# Nanobody mutations at a strand-and-helix surface of a NifU family protein

The chosen site on this NifU family protein from Actinomycetes posed a problem of mixed chemistry. Prolines, tryptophans and aliphatic side chains lay among charged groups and exposed backbone, so a binder had to cover nonpolar surface without stranding polar atoms away from water. The binder was a 112-residue nanobody (VHH). All structures were models, and calculation rather than experiment decided whether a mutation strengthened, weakened or maintained predicted binding.

Target sequence: MSEQSLAPIPMHPEPVSHDSLALRWVIPAGLIPCGVPVALPRPLAELFDEGLLVKALVEESAIWLWIGEGQSWSTLGVQVRSALGESLRHLDQWRIESDDETVLNLVATGVLDGPVGDVIRSHGGCVELACVTGNTVTVRMSGACSSCPAIGFTLRNRIEQEIRRRYSSLDKVLAA

Starting nanobody: EVQLVESGGGLVQAGGSLRLSCVASGITIESDWMAWYRQPPGNERDWVATIVGSLIDYADSVKGRFTVSRDNAKNTLYLQMNSLEPEDTATYYCWDISNRIWGQGTLVTVSS

The two are predicted to dock like this:
């Protein structure tokens, strides 16, 4: 049975709030270790060598890829998707250095800028990432949601649930 | 003044079909990365399909039943939905990934 007869690894891009150079590529959980890639299969490595990709980060069920300044996903999207798909067929060639605080920071920022954050903002509130220490995330809530402890507790629990869905080692979410 | 406008949603019986349209204005979508997402009532927005040029990918839950196509002369993205199930009930959004623009959505309700 040839490699070409195997089902392709499922993946699709998801939006990244306020960063037009990044796409979050959803992939099956656990394919590659979380952290910062320091070695990549040739198809992706070549895109980095050419300056078309400039950054990558791996979370539990997604890989983030940043294209270079002056580039657009409309121009590079097919090429990057193809290179990522082929690179995922060579999992033994990935080398990832662990960087838990960087990964958690990215995940937390994404959650706060995403649908959970949208709910908070729709009620006149504001939520910001204050810091990440180890596996603990501290957020700062302000506006309408900061004046009602019951609403604040509920919203913090929703934030914690969403972060834990993407970062399973999360200890807790604290309020600053 | 750039916008995407979805249409074609409505009430349909299980097993039925609908075709959704996403008309772009202020931009040309011919070579853009485009996607369909849906948001079931009370739930998060789910990925349905992505199209880039001739490359089209579908979520497992809709594969074989839904078809994405693009009409460049009309600057329109389509989602043909066949064999609809009650679980397909959602507000459907088109998304231009290249320009990072969402449409306002069109509601599809599938009754049993």
């Amino acid at each position: 049975m040839s490699e070409q007869s195997l089902a392709p690894i499922p993946m699709h891009p998801e939006p990244v709030s306020h960063d037009s150079l990044a796409l979050r590529w959803v992939i099956p959980a656990g394919l590659i270790p979380c952290g910062v890639p320091v070695a990549l299969p040739r198809p992706l490595a070549e895109l980095f060598d050419e300056g078309l990709l400039v950054k990558a980060l791996v979370e539990e069920s997604a890989i983030w890829l940043w294209i270079g300044e002056g580039q657009s996903w409309s121009t590079l999207g097919v090429q990057v998707r193809s290179a990522l798909g082929e690179s995922l067929r060579h999992l033994d060639q990935w080398r990832i250095e662990s960087d838990d605080e960087t990964v958690l920071n990215l995940v937390a920022t994404g959650v706060l800028d995403g649908p959970v954050g949208d709910v908070i903002r729709s009620h006149g509130g504001c939520v910001e990432l204050a810091c990440v220490t180890g596996n603990t995330v501290t957020v700062r809530m302000s506006g309408a949601c900061s004046s009602c402890p019951a609403i604040g507790f509920t919203l913090r629990n929703r934030i914690e649930q969403e972060i834990r869905r993407r970062y399973s080692s999360l200890d807790k979410v604290l309020a600053a | 003044e750039v916008q995407l406008v979805e249409s074609g949603g409505g009430l349909v019986q299980a097993g039925g079909s609908l075709r959704l349209s996403c008309v772009a204005s202020g931009i040309t979508i011919e070579s853009d990365w485009m996607a369909w997402y849906r948001q079931p009532p009370g739930n998060e927005r789910d990925w349905v399909a992505t199209i880039v040029g001739s490359l089209i990918d579908y979520a497992d839950s809709v594969k074989g039943r839904f078809t994405v196509s693009r009409d460049n002369a009309k600057n329109t993205l389509y989602l043909q939905m066949n064999s609809l199930e009650p679980e397909d009930t959602a507000t459907y959004y088109c998304w231009d990934i290249s320009n990072r623009i969402w449409g306002q959505g069109t509601l599809v309700t599938v009754s049993s």

Residues were numbered sequentially along each chain, without an antibody numbering scheme. Each trial was made on, and compared with, the best design up to that point, called the parent sequence. Mutations always refer to the nanobody.

## CDR3 and CDR2 around the target strands and helix

Trial 1 introduced I97S in CDR3, where the isoleucine had only grazed target P13 and L23. The variant ranked lower than the parent sequence and yielded no reliable model of the complex. A hydroxyl may have been a poor match for these nonpolar neighbours.

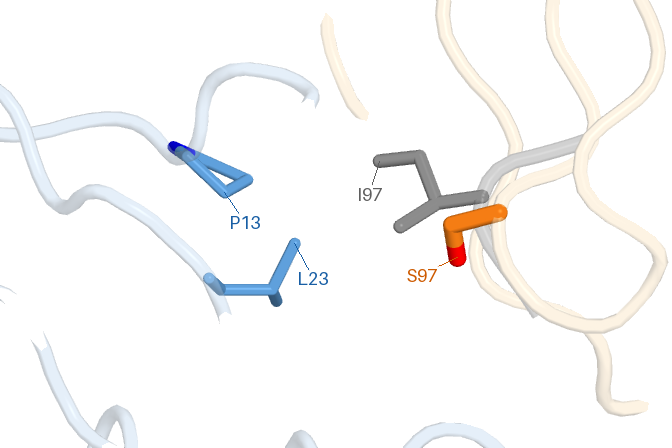
I97S overlaid on the parent pose near target P13 and L23, with the old side chain gray, the new one orange and target residues blue. These views use one predicted model apiece and draw its polar contacts as dashes; a bond that most other predictions lack is treated as absent in the text.

Trial 2 tested D57N in CDR2, replacing an aspartate that formed a salt bridge with target R81. The calculation strongly disfavored it, and the binding pose became uncertain. Asparagine has nearly the shape of aspartate but no charge, which pointed to the ion pair as the important feature.

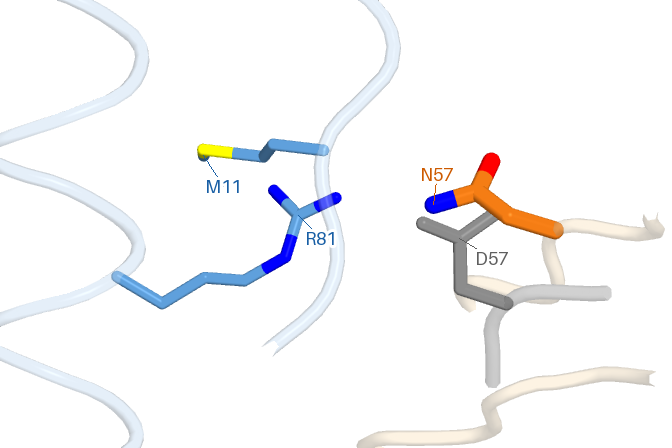
D57N beside target M11 and R81.

In trial 3, D57S put a shorter side chain in place of the same partner of target R81. This ranked lower, again without a dependable pose. Serine can form hydrogen bonds, but these presumably could not stand in for a carboxylate facing arginine.

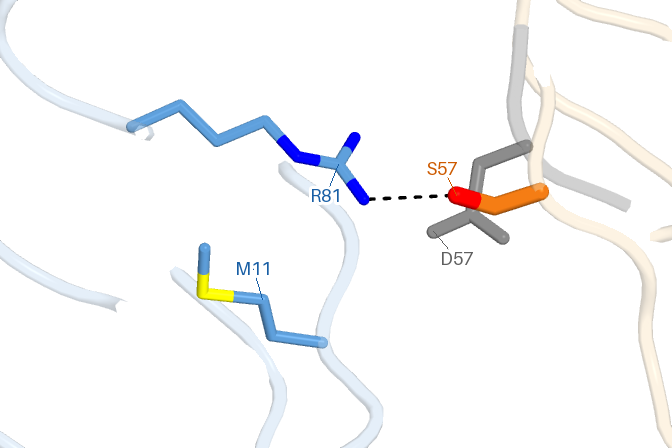
D57S with target M11 and R81.

Trial 4 made R100I in CDR3. The arginine had hydrogen-bonded to the backbone of target V16 and rested against target S20. The mutation was disfavored, and the nanobody could not be placed with confidence. Isoleucine lacks both the reach and the hydrogen-bond donors of arginine, and probably suited this polar edge less well.

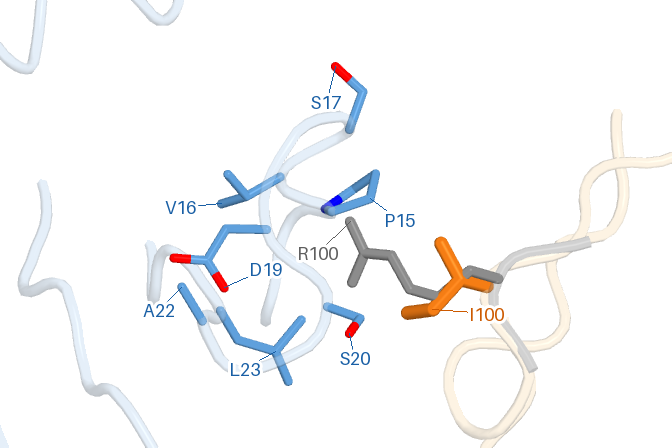
R100I among target P15, V16, S17, D19, S20, A22 and L23.

Trial 5 exchanged the aspartate paired with target R81 for threonine, D57T. The variant ranked far lower and had no trustworthy pose. Loss of the charge was again the likely cause, although nothing in the contacts explained why the penalty exceeded that for serine.

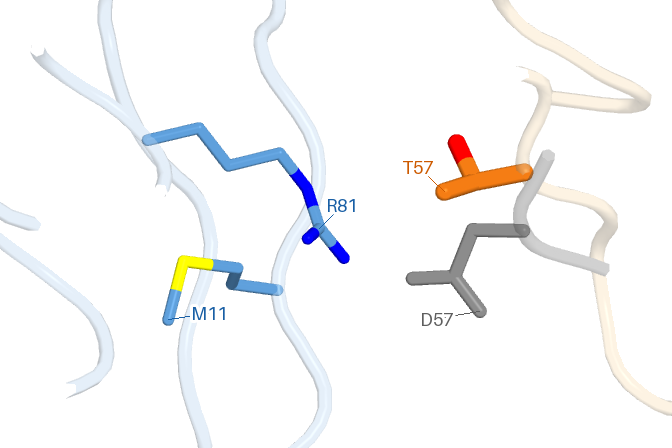
D57T next to target M11 and R81.

Trial 6 examined L55Y, at a CDR2 leucine in marginal contact with target R81. The calculation ranked it lower. With no reliable pose, it was unclear whether the ring, its hydroxyl or their fit with neighbouring side chains was responsible.

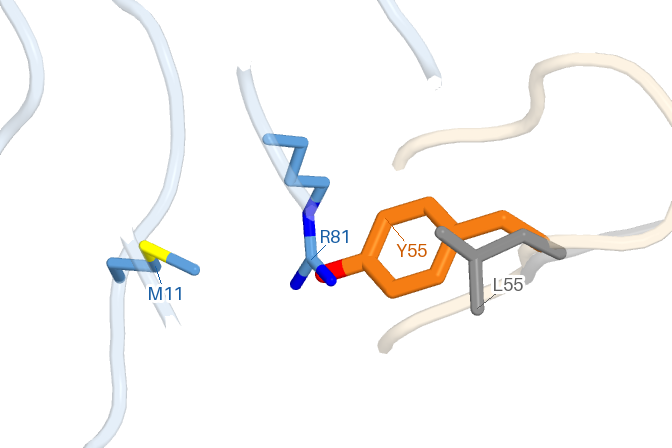
L55Y superimposed on the parent pose, with target M11 and R81.

In trial 7, S98G removed a CDR3 side chain that had lain against target S74. The ranking was essentially unchanged, and the starting sequence remained the parent. G98 brushed target W73 and S74, while nanobody W33 gained contact with target W73 and nanobody V52 with target R81. The serine side chain thus seemed dispensable, or its loss was offset by these adjustments.

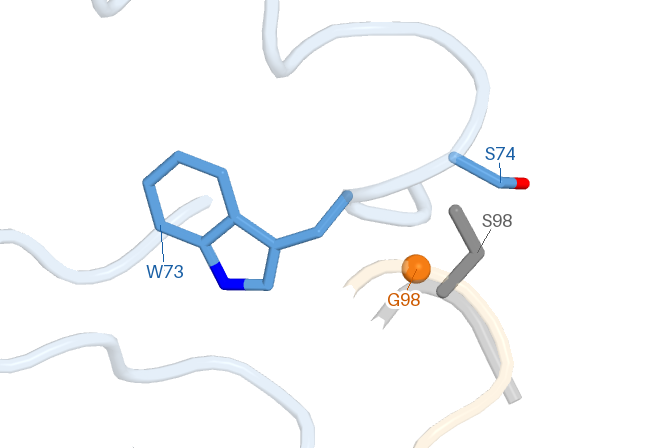
S98G near target W73 and S74.

## CDR1 and its CDR2 neighbours

Trial 8 introduced W33M in CDR1. The tryptophan had packed against target P13, W25, G77 and R81, spanning the strands and the helix. The variant ranked far higher and became the parent sequence.

M33 kept the contacts with target W25 and G77, gave up those with P13 and R81, and reached L23 and W73. Elsewhere, nanobody T50 settled against target H12 and P13, and nanobody V52 against target R81. The slender, flexible methionine probably fitted this hydrophobic patch better than a rigid indole and let CDR2 sit closer. A large aromatic residue with extensive contacts had therefore not been the best occupant in the models.

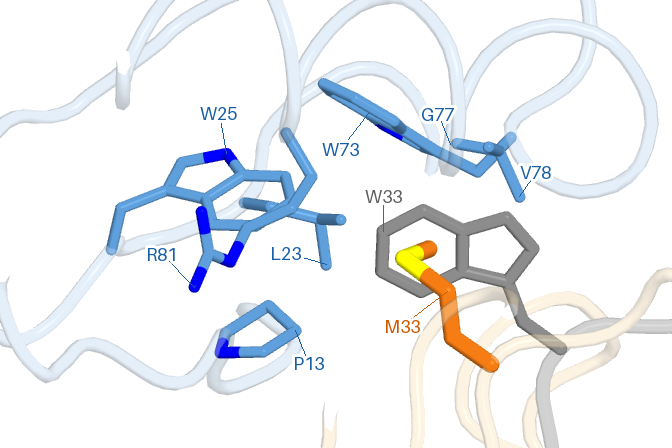
W33M surrounded by target P13, L23, W25, W73, G77, V78 and R81.

Trial 9 tested D32N, at the adjacent aspartate, which had made only glancing contact with target S74. The calculation was indifferent to the mutation, and it was not kept. N32 had no persistent target contact, while nanobody R100 gained one with target P15. The same substitution had been costly at position 57, suggesting that a charge mattered where it had a partner across the interface.

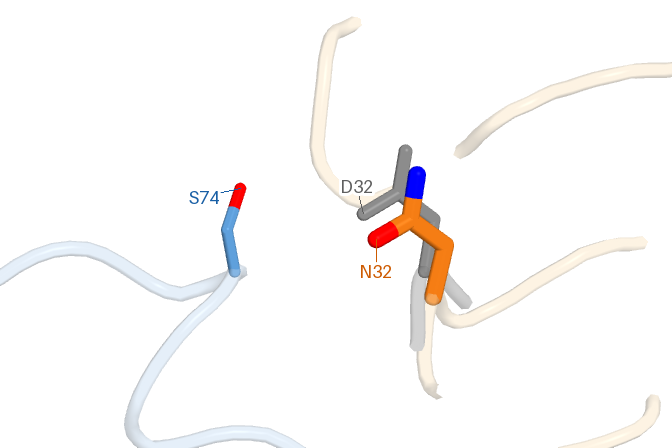
D32N and target S74.

Trial 10 combined D32Y/V52R. D32 had skimmed target S74, and V52 in CDR2 had packed against target V78 and R81. The pair was strongly disfavored and gave no credible pose. An arginine at 52 would have brought positive charge close to target R81 and disturbed a nonpolar contact, but the bulky tyrosine could also have contributed.

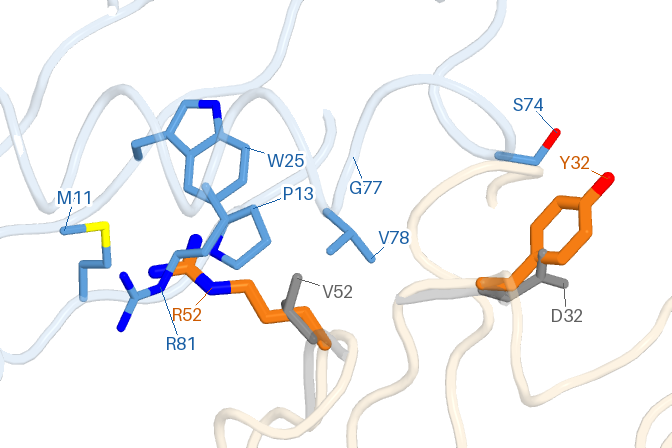
D32Y/V52R overlaid on the parent pose, with target M11, P13, W25, S74, G77, V78 and R81.

Trial 11 paired S31K/D57G. S31 in CDR1 had lightly touched target S74 and V78. In this parent, D57 lay against target M11 and hydrogen-bonded to its backbone, besides forming the salt bridge with R81. The variant ranked much lower, with its pose unresolved. Removal of the carboxylate was a plausible explanation given the earlier mutations at 57, although the effect of the lysine was not separated.

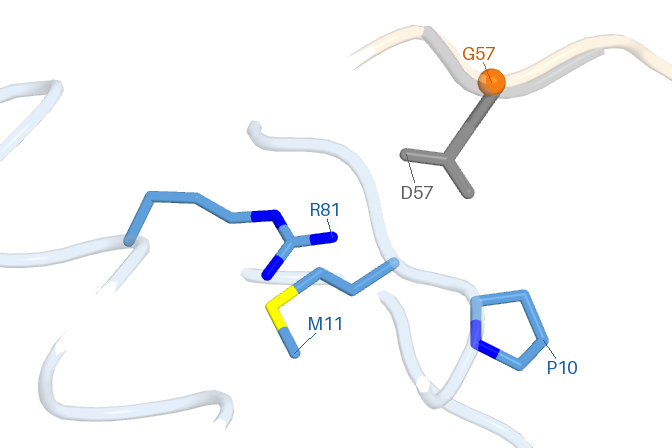
D57G superimposed on the parent pose beside target P10, M11 and R81.

Trial 12 made M33Q/G53W. M33 had contacted target L23, W25, W73 and G77, while G53 in CDR2 had just reached target V78. The calculation heavily disfavored the combination and offered no reliable pose. Glutamine would have put an amide into a hydrophobic patch, and tryptophan may have crowded the helix where glycine took little room. Either could have accounted for the result.

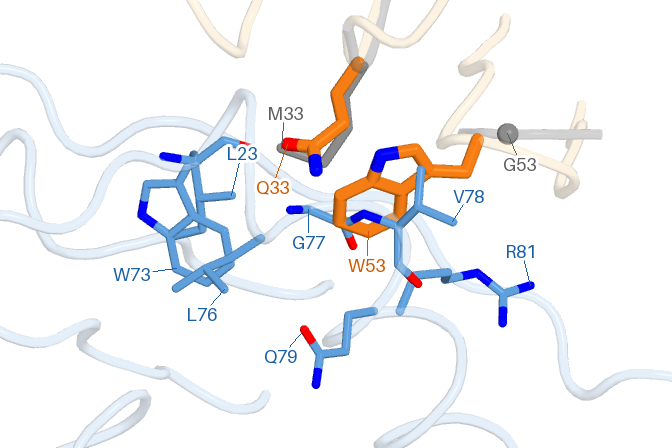
M33Q/G53W overlaid on the parent pose, with target L23, W73, L76, G77, V78, Q79 and R81.

Trial 13 tested D57V, replacing the aspartate that engaged target M11 and R81. It ranked far below the parent sequence. V57 packed against target P10, but the salt bridge and the hydrogen bond to the M11 backbone were gone. A small nonpolar contact apparently did not compensate for them, consistent with the lower ranking of every variant that lacked this carboxylate.

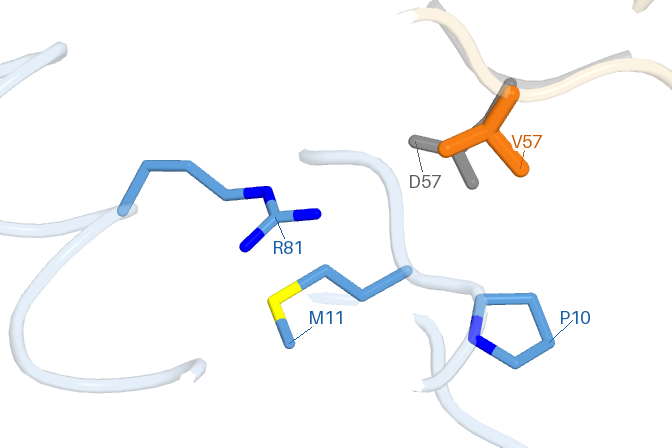
D57V with target P10, M11 and R81.

## The proline-rich segment and the helix flanks

Trial 14 introduced I97W. In the current parent, the isoleucine packed against target P13 and P15. The mutation was disfavored. W97 kept both contacts and added target E14 and L23, but nanobody T50 lost its contact with target H12. The larger ring may have wedged the surfaces apart, gaining local contact at the expense of the overall fit.

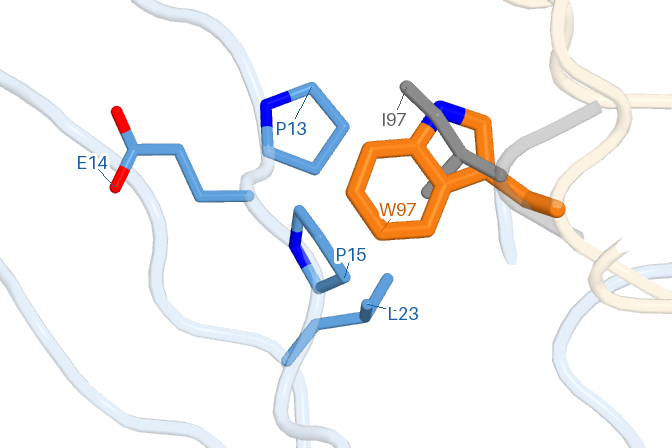
W97 in place of I97, near target P13, E14, P15 and L23.

Trial 15 combined L55F/S98G. L55 had rested against target R81, and S98 against target S74. This variant ranked higher, and both mutations joined W33M in the parent sequence.

F55 still packed against target R81, while G98 lightly touched target S72, W73 and S74. A flat ring can lie along an arginine side chain, and glycine can let a loop approach a helix closely. S98G alone had been neutral in the starting design, which hinted at a role for phenylalanine, but neither mutation was isolated in this background. The contrast with L55Y could have reflected the tyrosine hydroxyl or the intervening changes at 33 and 98.

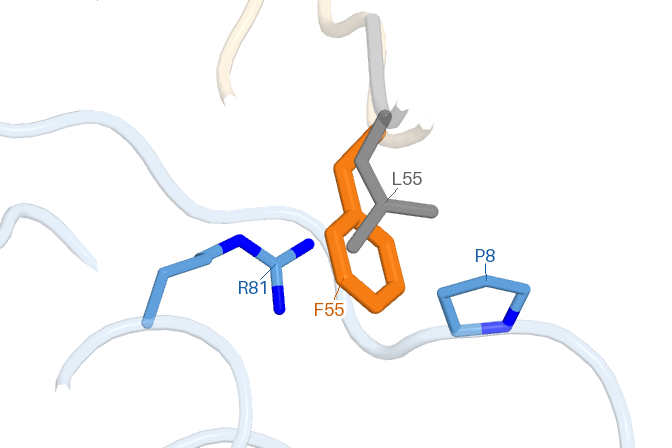
L55F beside target P8 and R81.

Trial 16 made I97A, shortening the side chain that lay against target P13 and P15. The calculation favored it, and it was carried forward. A97 only grazed target P13 and W73. Nanobody W95, however, gained packing against target P13 and E14, and framework residue E44 reached target V116, while nanobody V52 lost a contact with target P13.

A smaller residue probably let the neighbouring side chains seat better. Together with the lower rankings for serine and tryptophan, this suggested a preference for a small, nonpolar side chain at 97, although the three were tested on different parents.

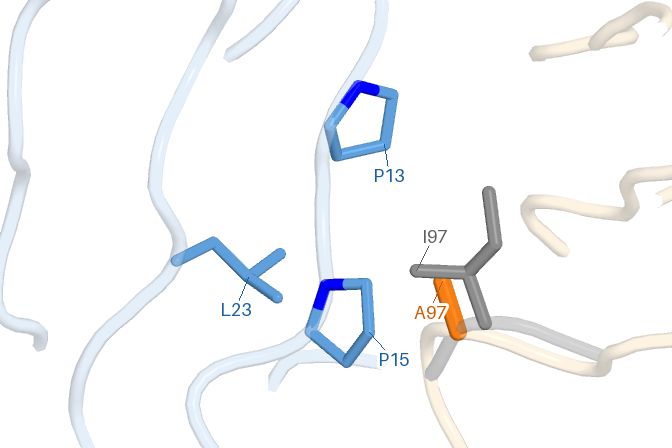
I97A near target P13, P15 and L23.

Trial 17 tested D32S/M33T. D32 had been in slight contact with target S74, and M33 had packed against target W25, W73 and G77. The variant ranked lower and was not retained. The nanobody adopted a different pose, with T33 against target P15 and S32 lacking a stable target contact. The short, more polar threonine may have been unable to fill the space that methionine occupied, although a contribution from D32S could not be excluded.

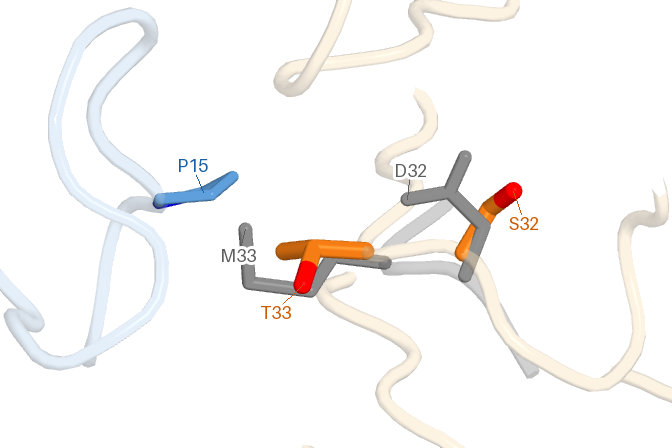
D32S/M33T with target P15, the parent nanobody laid onto the new pose.

## The assembled interface

The best design overall was that of trial 16, W33M/L55F/I97A/S98G. It ranked far higher than the starting nanobody, and its interface was predicted with confidence.

Final nanobody: EVQLVESGGGLVQAGGSLRLSCVASGITIESDMMAWYRQPPGNERDWVATIVGSFIDYADSVKGRFTVSRDNAKNTLYLQMNSLEPEDTATYYCWDAGNRIWGQGTLVTVSS

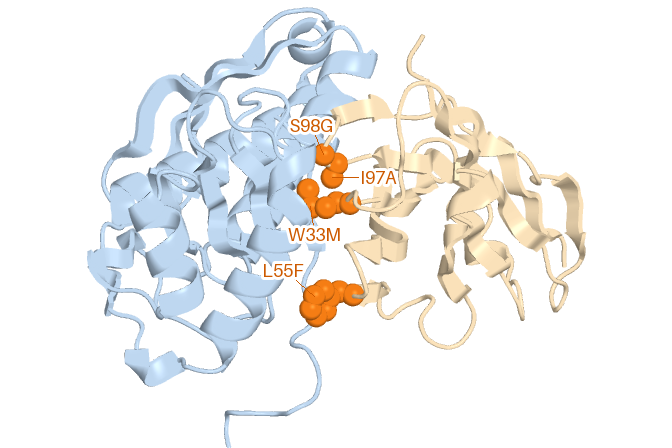
The final complex, with the target pale blue, the nanobody pale orange and side chains that differ from the start as orange spheres.

The predictions favored a flexible hydrophobic side chain at nanobody position 33, with methionine lying against target W25, W73 and G77. They also favored aspartate at 57, which paired with target R81 and hydrogen-bonded to the M11 backbone. Nonpolar residues surrounded that ion pair: nanobody V52 contacted target V78 and R81, and nanobody F55 contacted target P8, R81 and S82.

In CDR3, the preferred arrangement had a small alanine at 97, with W95 covering target P13, E14 and P15. Glycine at 98 formed a backbone-to-backbone hydrogen bond with target S74 in the final model, and arginine at 100 lay against target S20. Nanobody W47 and T50 packed against target H12, while nanobody E44 contacted target P115 and V116 and formed a salt bridge with R158. Positions 44, 47, 50 and 95 were never mutated, so their preferences remained untested.

The calculations argued against neutralizing position 57, using tryptophan at 33 or 97, or putting serine at 97, tyrosine at 55 or isoleucine at 100. Polar residues at 33, arginine at 52 and bulk at 53 were also suspect, though only on evidence from paired mutations. Overall, the predictions favored a binder that kept a carboxylate at target R81 and covered the neighbouring nonpolar surface with side chains compact enough to let the whole interface close.